The target was an NlpC/P60 domain-containing protein from an unclassified Caudoviricetes phage, possibly one domain of a longer chain. The site combined a helical face with neighboring strands and loops, mixing charged side chains with small nonpolar patches. The binder was an antibody Fv.

Target sequence: MDVTADDIVAYARTWIGARWRHQGRGETADRGIDCAGLLVKTAEHFDLPHEDMMGYRRDPSRDFVRQIRRFTDPSKDVLHGAIGIFSDSVQPCHTGIFAVENGRITVIHSEASPRGRCHEQGFDNSTPSMKDRLVAIRLFKEVDYGV

Starting design: VH: DVQLQESGPSLVKPSQTLSLTCSVTGDSIIGYRWSWIRKFPGNRLEYMGYVLDERFIDYNPSLKSRISITRDTSKNQYYLDLNSVTTEDTATYYCANLHQDYWGQGTLVTVSA VL: DIVLTQSPATLSVTPGNSVSLSCRASQSVRKLLHWYQQKSHESPRLLIKYADELESGIPSRFRGRGRGTRFRLSINSVETEDFGMYFCQQVLGTIYTFGGGTKLEIK

Folding the sequences together gives this model.
């Protein structure tokens, strides 16, 4: 495997500042992208196995999670470059890419909000914390996570 | 449009603390890594460190004993404090968001007696 | 600690000629290396990301290549606007170290 967790995180960070755009894949001048778009664009960039999840609703559901599971592997641990799936306390509705550096965890993600942008956020130091919303941890196939 | 502007003294005496402010306009500083970089008179660049928030900060090991980078989200500013300066700290100091390629214009700080 | 060594320190060139600048890393940075240009009295500007990806708005005469520990920036047919400093930067880890720079000047 030629792609590492460091490659995944570095690429995900290139999307920081891009506006949130429902089903956005970076095709517009503002590089608009949503949470699923970030996963898909990352996998496409590195020629990794993936499925593009087009046609989903603005508030994704468990069908969304099922689609992600088809091209990823489960993980018990938050690893650098891993995918987090997050809920709104009712259903899984959001995703992001973890960075683990110096023993600390952040999430790189594009969230739906009126002026939302792709950004990097602490995993367990917000209210409500991203840690409290975590439902599942997934890994891109064909990536060297160092484990 | 996002703009970054450094401010602070242009002259600092040896052994004092160099303190600089980066004021950010056009977007909130929340959710981004904010860096300090300096350019020495010989045109060498040194990455000094960054702040994301109070729990996510890292510094160049060469400076770790005397550097502090902090932020104030209510003022939309972040800061550099460099303790115990010497003439070797004379440089142009830049604030930057490297992930979006945003830079301040730079501020020259001279350390001399 | 990742050290980036750029060579040559100064490169004199007549406009219209082509040049190649070197950056060597003390350990592999894979393709996690950027190139910046800095002209007098300006802030640095990103030219090349990830060793070989041209940044939007940068002329195609700039080309990056390399991986691991050895990287090069080429400028085909140097123009008068290209004179200034060039820096490589590694973006592996959290401290984004710069190389020592190469000054491109008119011969």
């Amino acid at each position: 495997m030629d792609v590492t967790a460091d490659d995944i995180v570095a690429y995900a960070r290139t999307w920081i500042g891009a506006r949130w755009r429902h089903q956005g894949r970076g095709e517009t001048a503002d590089r608009g992208i949503d949470c699923a778009g970030l996963l898909v664009k990352t996998a496409e960039h590195f020629d990794l196995p993936h499925e593009d999840m087009m046609g989903y609703r603005r508030d994704p559901s468990r069908d969304f999670v099922r689609q992600i599971r088809r091209f990823t592997d489960p993980s018990k641990d938050v690893l650098h470059g891993a995918i987090g799936i997050f809920s709104d306390s009712v259903q899984p509705c959001h995703t992001g890419i973890f960075a683990v550096e110096n023993g600390r965890i952040t999430v790189i993600h594009s969230e739906a909000s009126p002026r939302g942008r792709c950004h990097e956020q602490g995993f367990d130091n917000s209210t409500p914390s991203m840690k409290d919303r975590l439902v599942a941890i997934r890994l891109f196939k064909e990536v060297d996570y160092g484990v | 449009d996002v703009q970054l502007q450094e401010s602070g003294p242009s002259l600092v005496k040896p052994s004092q603390t160099l303190s600089l402010t980066c004021s950010v306009t056009g977007d909130s500083i929340i959710g981004y890594r904010w860096s300090w970089i300096r350019k020495f008179p010989g045109n060498r660049l040194e990455y000094m460190g960054y702040v994301l928030d109070e729990r996510f900060i890292d510094y160049n090991p060469s400076l770790k004993s005397r550097i502090s980078i902090t932020r104030d989200t209510s003022k939309n500013q972040y800061y550099l404090d460099l303790n115990s300066v010497t003439t070797e700290d004379t440089a142009t100091y830049y604030c930057a968001n490297l992930h979006q390629d945003y830079w301040g214009q730079g501020t020259l700080v001279t350390v001399s007696a | 600690d990742i050290v980036l060594t750029q060579s040559p320190a100064t490169l004199s060139v007549t406009p219209g000629n082509s040049v190649s600048l070197s950056c060597r890393a003390s350990q592999s940075v894979r393709k996690l290396l950027h190139w910046y240009q800095q002209k007098s009295h300006e802030s640095p500007r990103l030219l090349i990301k990830y060793a070989d990806e041209l940044e939007s708005g940068i002329p195609s005469r700039f080309r990056g290549r390399g991986r691991g520990t050895r990287f090069r920036l080429s400028i085909n047919s140097v123009e008068t606007e290209d004179f200034g400093m060039y820096f490589c930067q590694q973006v592996l880890g959290t401290i984004y170290t710069f190389g020592g720079g190469t000054k491109l000047e008119i011969k």

The structures and every change in binding were predicted by computation, and none was confirmed by measurement. Heavy- and light-chain residues carry the prefixes H: and L:, and unprefixed residues belong to the target. Numbering runs sequentially along each chain, not by an antibody scheme. Each step was compared with the working design, the best so far, initially the starting design.

## Step 1: CDR-H2

H:L52Q + H:D53G was strongly disfavored by the calculation. H:Leu52 had rested against Glu120, and H:Asp53 had hydrogen-bonded to Asn125. The variant had no reliable pose, but glycine could not have kept a side-chain hydrogen bond.

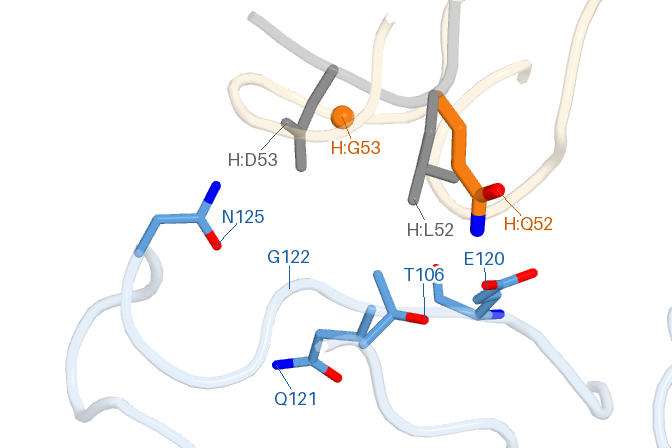
H:L52Q + H:D53G on the earlier pose near Glu120 and Asn125, with old side chains gray, new ones orange and target residues blue. These views use one predicted model apiece and draw its polar contacts as dashes; a bond that most other predictions lack is treated as absent in the text.

## Step 2: CDR-L2 and CDR-L3

The calculation strongly disfavored L:E53A + L:T94S + L:Y96R. L:Glu53 had hydrogen-bonded to His45, L:Thr94 had touched Glu101, and L:Tyr96 had grazed Arg13. No dependable complex emerged, perhaps because alanine removed a bond and arginine brought like charges together.

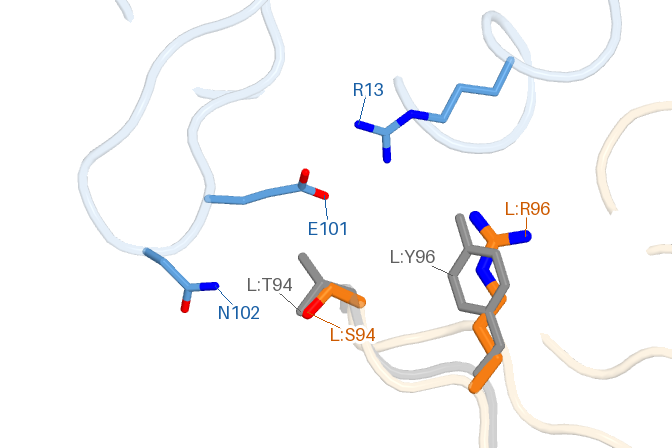
L:T94S + L:Y96R on the earlier pose, with Arg13 and Glu101.

## Step 3: Both CDR3 loops

H:Q100I + L:G93S was strongly disfavored, and its placement was uncertain. H:Gln100 had lain against Gly17, while L:Gly93 had only brushed Glu101. These modest contacts did not explain so large a penalty.

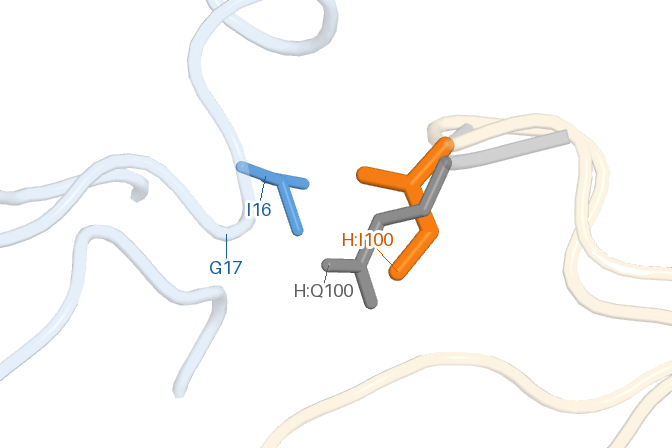
H:Q100I on the earlier pose, beside Ile16 and Gly17.

## Step 4: A glycine and two rings

H:G31L + H:H99F + L:Y50H was strongly disfavored and gave no trustworthy pose. H:Gly31 had formed a backbone-to-backbone hydrogen bond with Glu120, which a larger residue may have disturbed. H:His99 had contacted Arg13 and Ile16. L:Tyr50 had covered Ala10 and Thr14 and bonded to the Ala10 backbone, a reach histidine might have lacked.

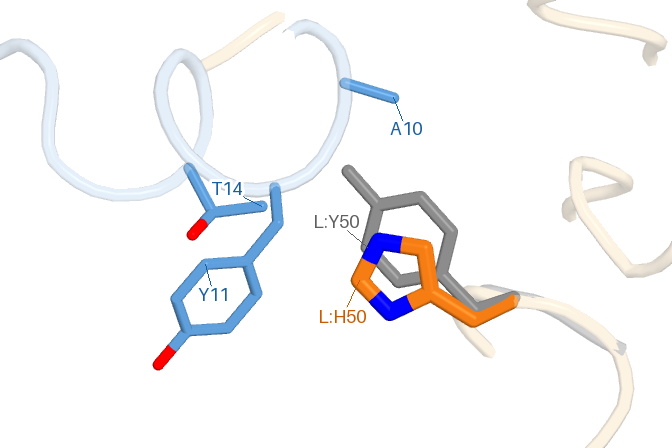
L:Y50H on the earlier pose, facing Ala10 and Thr14.

## Step 5: Two arginines and a threonine

The calculation strongly disfavored H:R55S + L:R30Y + L:T94N, leaving the binding geometry unresolved. Besides the L:Thr94 contact with Glu101, the mutations affected H:Arg55, which had a backbone hydrogen bond with Arg104, and L:Arg30. The latter had formed a salt bridge with Asp7 and bonded to the Asp2 backbone; neutral tyrosine could not replace that charge pair.

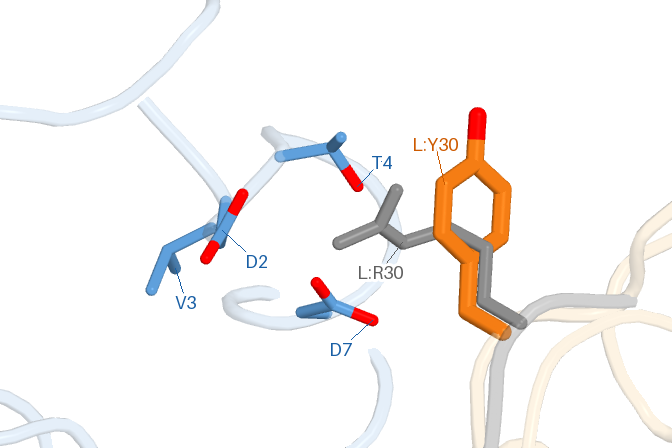
L:R30Y on the earlier pose, near Asp2, Thr4 and Asp7.

## Step 6: Three polar groups

H:Y32F + H:D58S + L:R30S was strongly disfavored, with no credible pose. Phenylalanine preserved the ring that H:Tyr32 had set against Ile16. The serines seemed likelier causes, since they shortened H:Asp58, hydrogen-bonded to Asn102, and removed the charge facing Asp7.

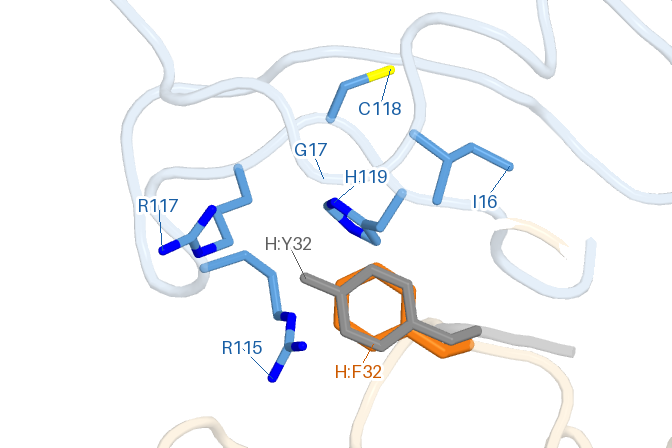
H:Y32F with Ile16, Gly17 and Arg117.

## Step 7: Adjacent CDR-H2 positions

H:R55K + H:F56N was strongly favored by the calculation and became the working design. Lysine kept the backbone hydrogen bond with Arg104 and the contact with Asn125. H:Phe56 had spread across Arg104, Ile105, Thr106 and Gly122, whereas asparagine touched only Thr106, which H:Leu52 now reached too. A smaller, polar residue may have let the loop settle better against these strands, although neither mutation was tried alone.

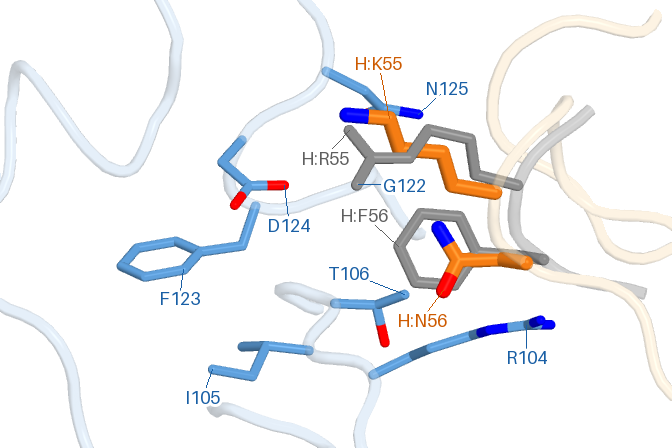
H:R55K + H:F56N with Arg104, Thr106, Gly122 and Asn125.

## Step 8: CDR-H2 and CDR-L3

H:L52Q + H:D58S + L:G93A was strongly disfavored and could not be placed reliably. Glutamine made the side chain between Thr106 and Glu120 polar, and serine may have fallen short of Asn102. L:Gly93 had contributed little direct contact.

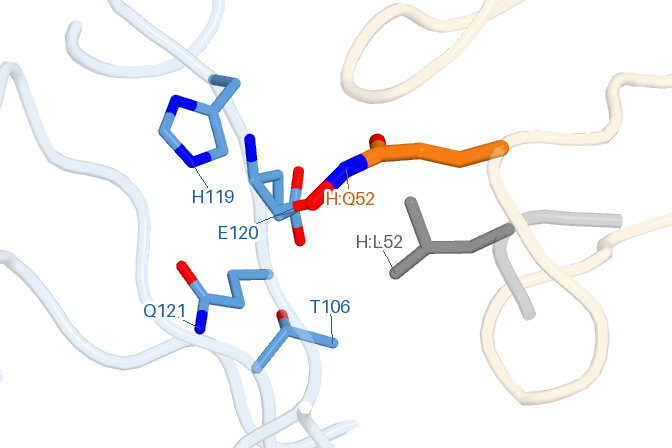
H:L52Q with Thr106 and Glu120.

## Step 9: A charge and two smaller residues

The calculation strongly disfavored H:K55E + H:H99V + L:L92S. Glutamate retained the contacts with Arg104 and Asn125, but packing thinned elsewhere. H:Val99 only skimmed Arg13 and Ile16, L:Ser92 nearly lost Asp6, and H:Gln100 left Ile16 and Gly17. The shorter side chains probably filled the interface less well.

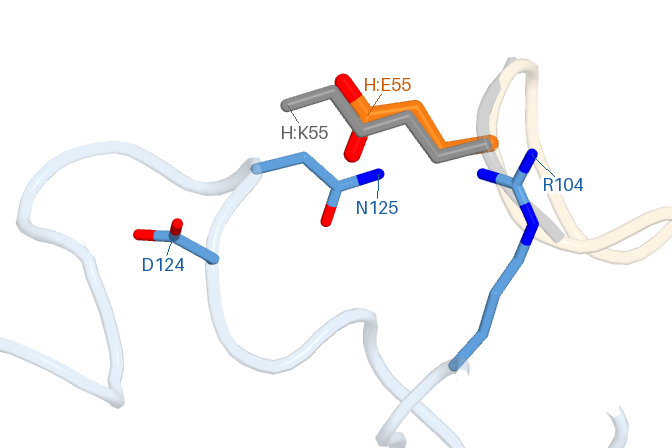
H:K55E with Arg104, Asp124 and Asn125.

## Step 10: CDR-H2 and CDR-H3

H:K55E + H:N56F + H:H99N was strongly disfavored. Phenylalanine regained its broad footprint while H:Leu52 lost Thr106, mirroring step 7. H:Asn99 bonded to the Arg13 backbone and still touched Ile16. H:Glu55 kept its backbone bond, though its charge may have suited nearby Asp124 poorly. Additional contacts did not ensure better predicted binding.

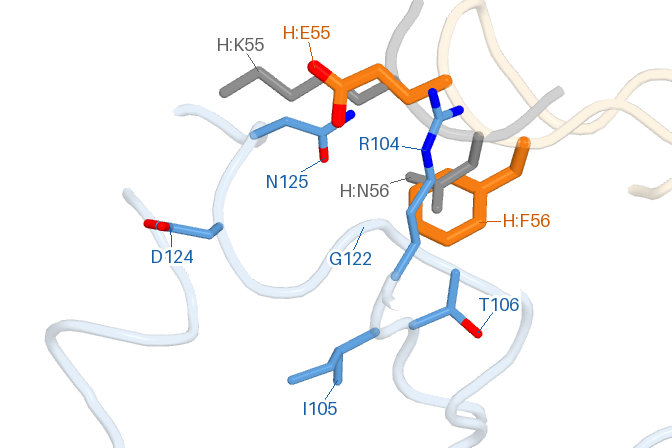
H:K55E + H:N56F with Arg104, Thr106 and Asp124.

## Step 11: Arginine, tryptophan and isoleucine

H:G31R + H:D58W + L:L92I was strongly disfavored, and no convincing complex formed in the model. Bulky residues replaced the hydrogen-bond partners of Glu120 and Asn102, possibly crowding both, while isoleucine reshaped the side chain facing Asp6.

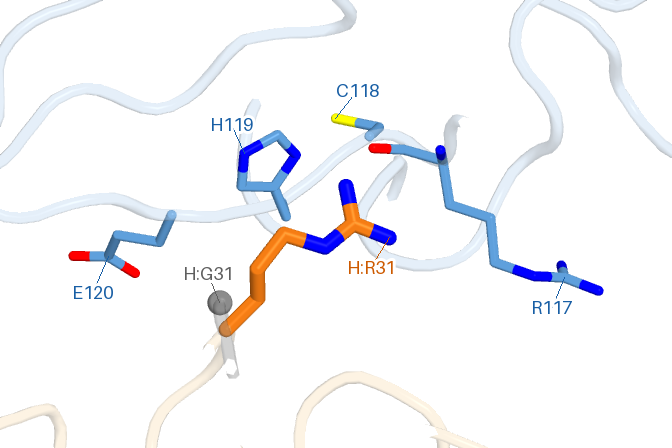
H:G31R on the earlier pose, near Arg117, His119 and Glu120.

## Step 12: Three nonpolar replacements

The calculation strongly disfavored H:G31I + H:Y32F + H:N56I. H:Ile31 reached Arg115, Arg117 and His119 but lost the backbone bond with Glu120. H:Phe32 added Gly17 and H:Ile56 added Arg104, while H:Gln100 lost Ile16. The new packing apparently could not offset the losses.

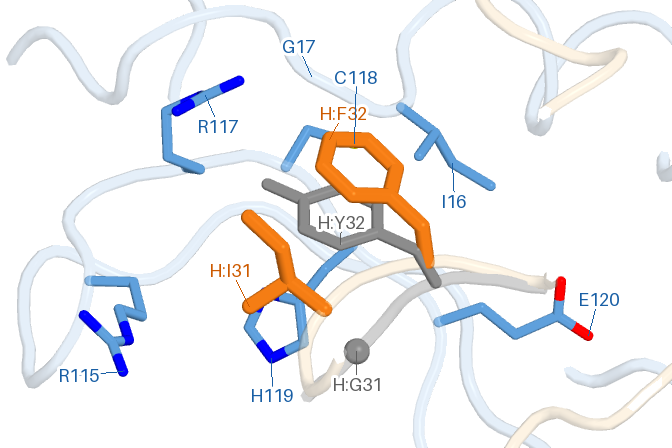
H:G31I + H:Y32F with Ile16, Arg117, His119 and Glu120.

## Step 13: Methionine, valine and serine

H:R33M + H:I57V + L:Y50S was strongly disfavored, with the pose left in doubt. H:Arg33 had formed salt bridges with Glu101 and Glu120 despite lying near Arg13, and methionine could form neither. Serine also removed the ring against Ala10. H:Ile57 had made no consistent contact.

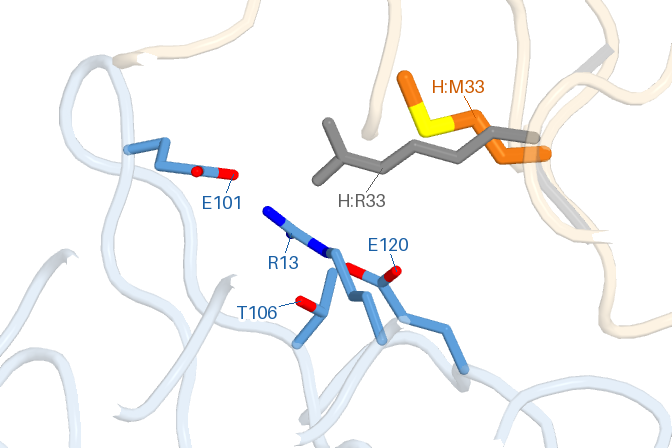
H:R33M on the earlier pose, among Arg13, Glu101 and Glu120.

## Step 14: Two phenylalanines and a glutamate

H:L52F + H:K55E + L:Y96F was strongly disfavored and lacked a dependable pose. A ring may have fitted poorly where leucine had met Thr106 and Glu120. The charge reversal near Asp124 and the lost hydroxyl near Arg13 could also have contributed.

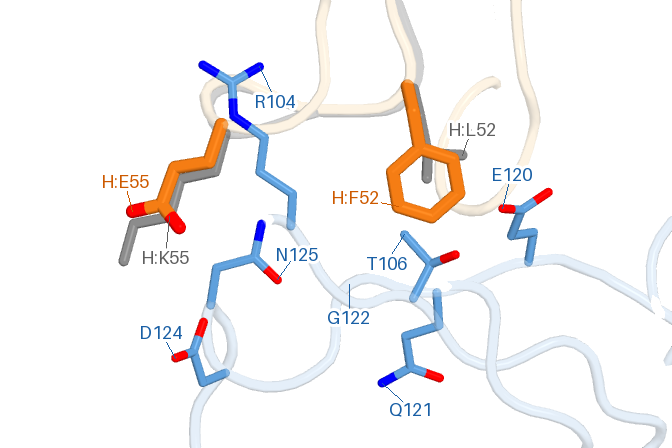
H:L52F + H:K55E on the earlier pose, with Thr106, Glu120 and Asp124.

## Step 15: CDR-H1, CDR-L1 and CDR-L3

The calculation strongly disfavored H:Y32D + L:L32Q + L:L92W and gave no reliable placement. Aspartate put a charge where a ring had covered nonpolar Ile16, a plausible mismatch. Both leucines that had touched Asp6 changed as well.

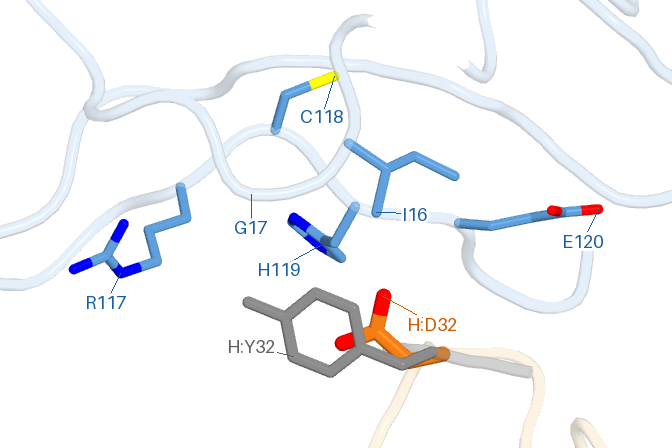
H:Y32D on the earlier pose, near Ile16 and Gly17.

## Step 16: A serine and two aromatics

H:N56S + L:L32F + L:L92Y was favored by the calculation and became the working design. L:Phe32 exchanged Asp6 for Ala10, Tyr11 and Thr14. L:Tyr92 kept Asp6, added Asp7 and Ala10, and hydrogen-bonded to Asp7. H:Ser56 scarcely met the target, while H:Lys55 now leaned on Arg104. Fuller coverage of the helix probably outweighed the losses, which included the H:Arg33 salt bridge with Glu120, but no mutation was isolated.

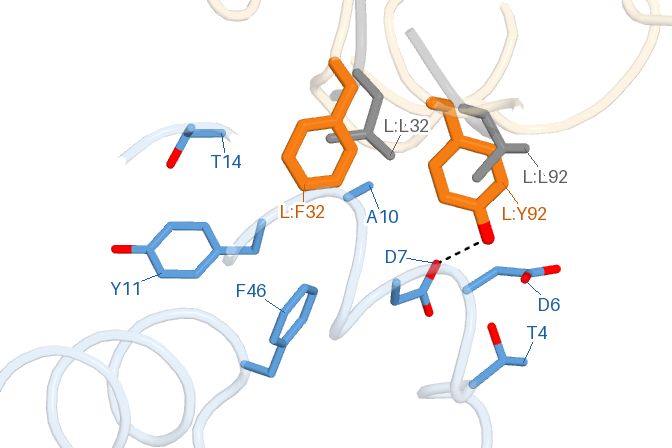
L:L32F + L:L92Y with Asp7, Ala10, Tyr11 and Thr14, the old binder overlaid on the new pose.

## Step 17: CDR-H2, CDR-H3 and CDR-L1

H:K55E + H:H99V + L:F32S was strongly disfavored, and its geometry remained uncertain. Serine removed the ring covering Ala10, Tyr11 and Thr14. The other two mutations, beside Arg104 and Ile16, had also appeared in the disfavored step 9.

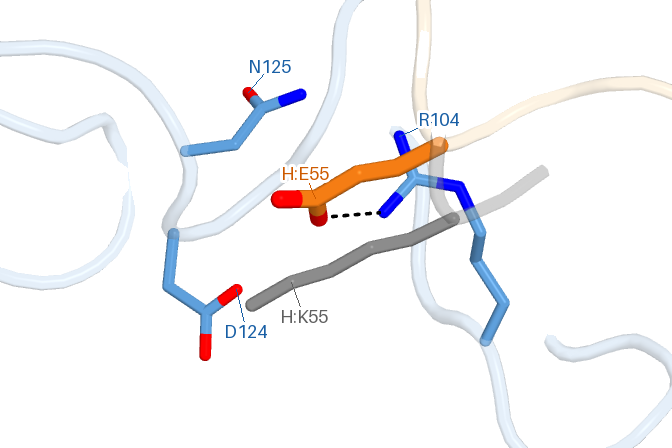
H:K55E with Arg104, Asp124 and Asn125.

## The final design and the target's preferences

The best design came from step 16 and carried H:R55K + H:F56S + L:L32F + L:L92Y relative to the start. The calculation strongly favored it over the starting design and modelled its interface with confidence.

Final design: VH: DVQLQESGPSLVKPSQTLSLTCSVTGDSIIGYRWSWIRKFPGNRLEYMGYVLDEKSIDYNPSLKSRISITRDTSKNQYYLDLNSVTTEDTATYYCANLHQDYWGQGTLVTVSA VL: DIVLTQSPATLSVTPGNSVSLSCRASQSVRKFLHWYQQKSHESPRLLIKYADELESGIPSRFRGRGRGTRFRLSINSVETEDFGMYFCQQVYGTIYTFGGGTKLEIK

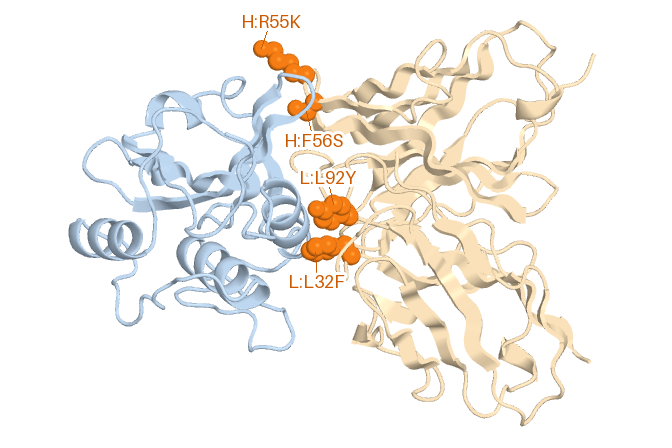
The final complex, with the target pale blue, the binder pale orange and side chains differing from the start as orange spheres.

Because mutations always came in groups, preferences at single positions remained inferences. On the helical face, the predictions favored aromatic rings at L:Phe32, L:Tyr50 and L:Tyr92, together covering Ala10 and Thr14. Asp7 was met by a hydrogen bond from L:Tyr92 and the positive charge of L:Arg30. H:Tyr32 and H:His99 supplied rings against Ile16.

Along the strands, the predictions favored H:Gly31 for its backbone bond with Glu120, positive H:Arg33 opposite Glu101, and aliphatic H:Leu52 against Thr106 and Glu120. H:Asp53 and H:Asp58 provided hydrogen bonds to Asn125 and Asn102, and H:Lys55 was best accompanied by a small polar residue at H:56.

The calculation disfavored combinations that enlarged H:Gly31, put glutamate at H:55 or a large nonpolar residue at H:56, removed the charge of H:Arg33 or L:Arg30, or shrank the side chains facing Ile16 and the helix.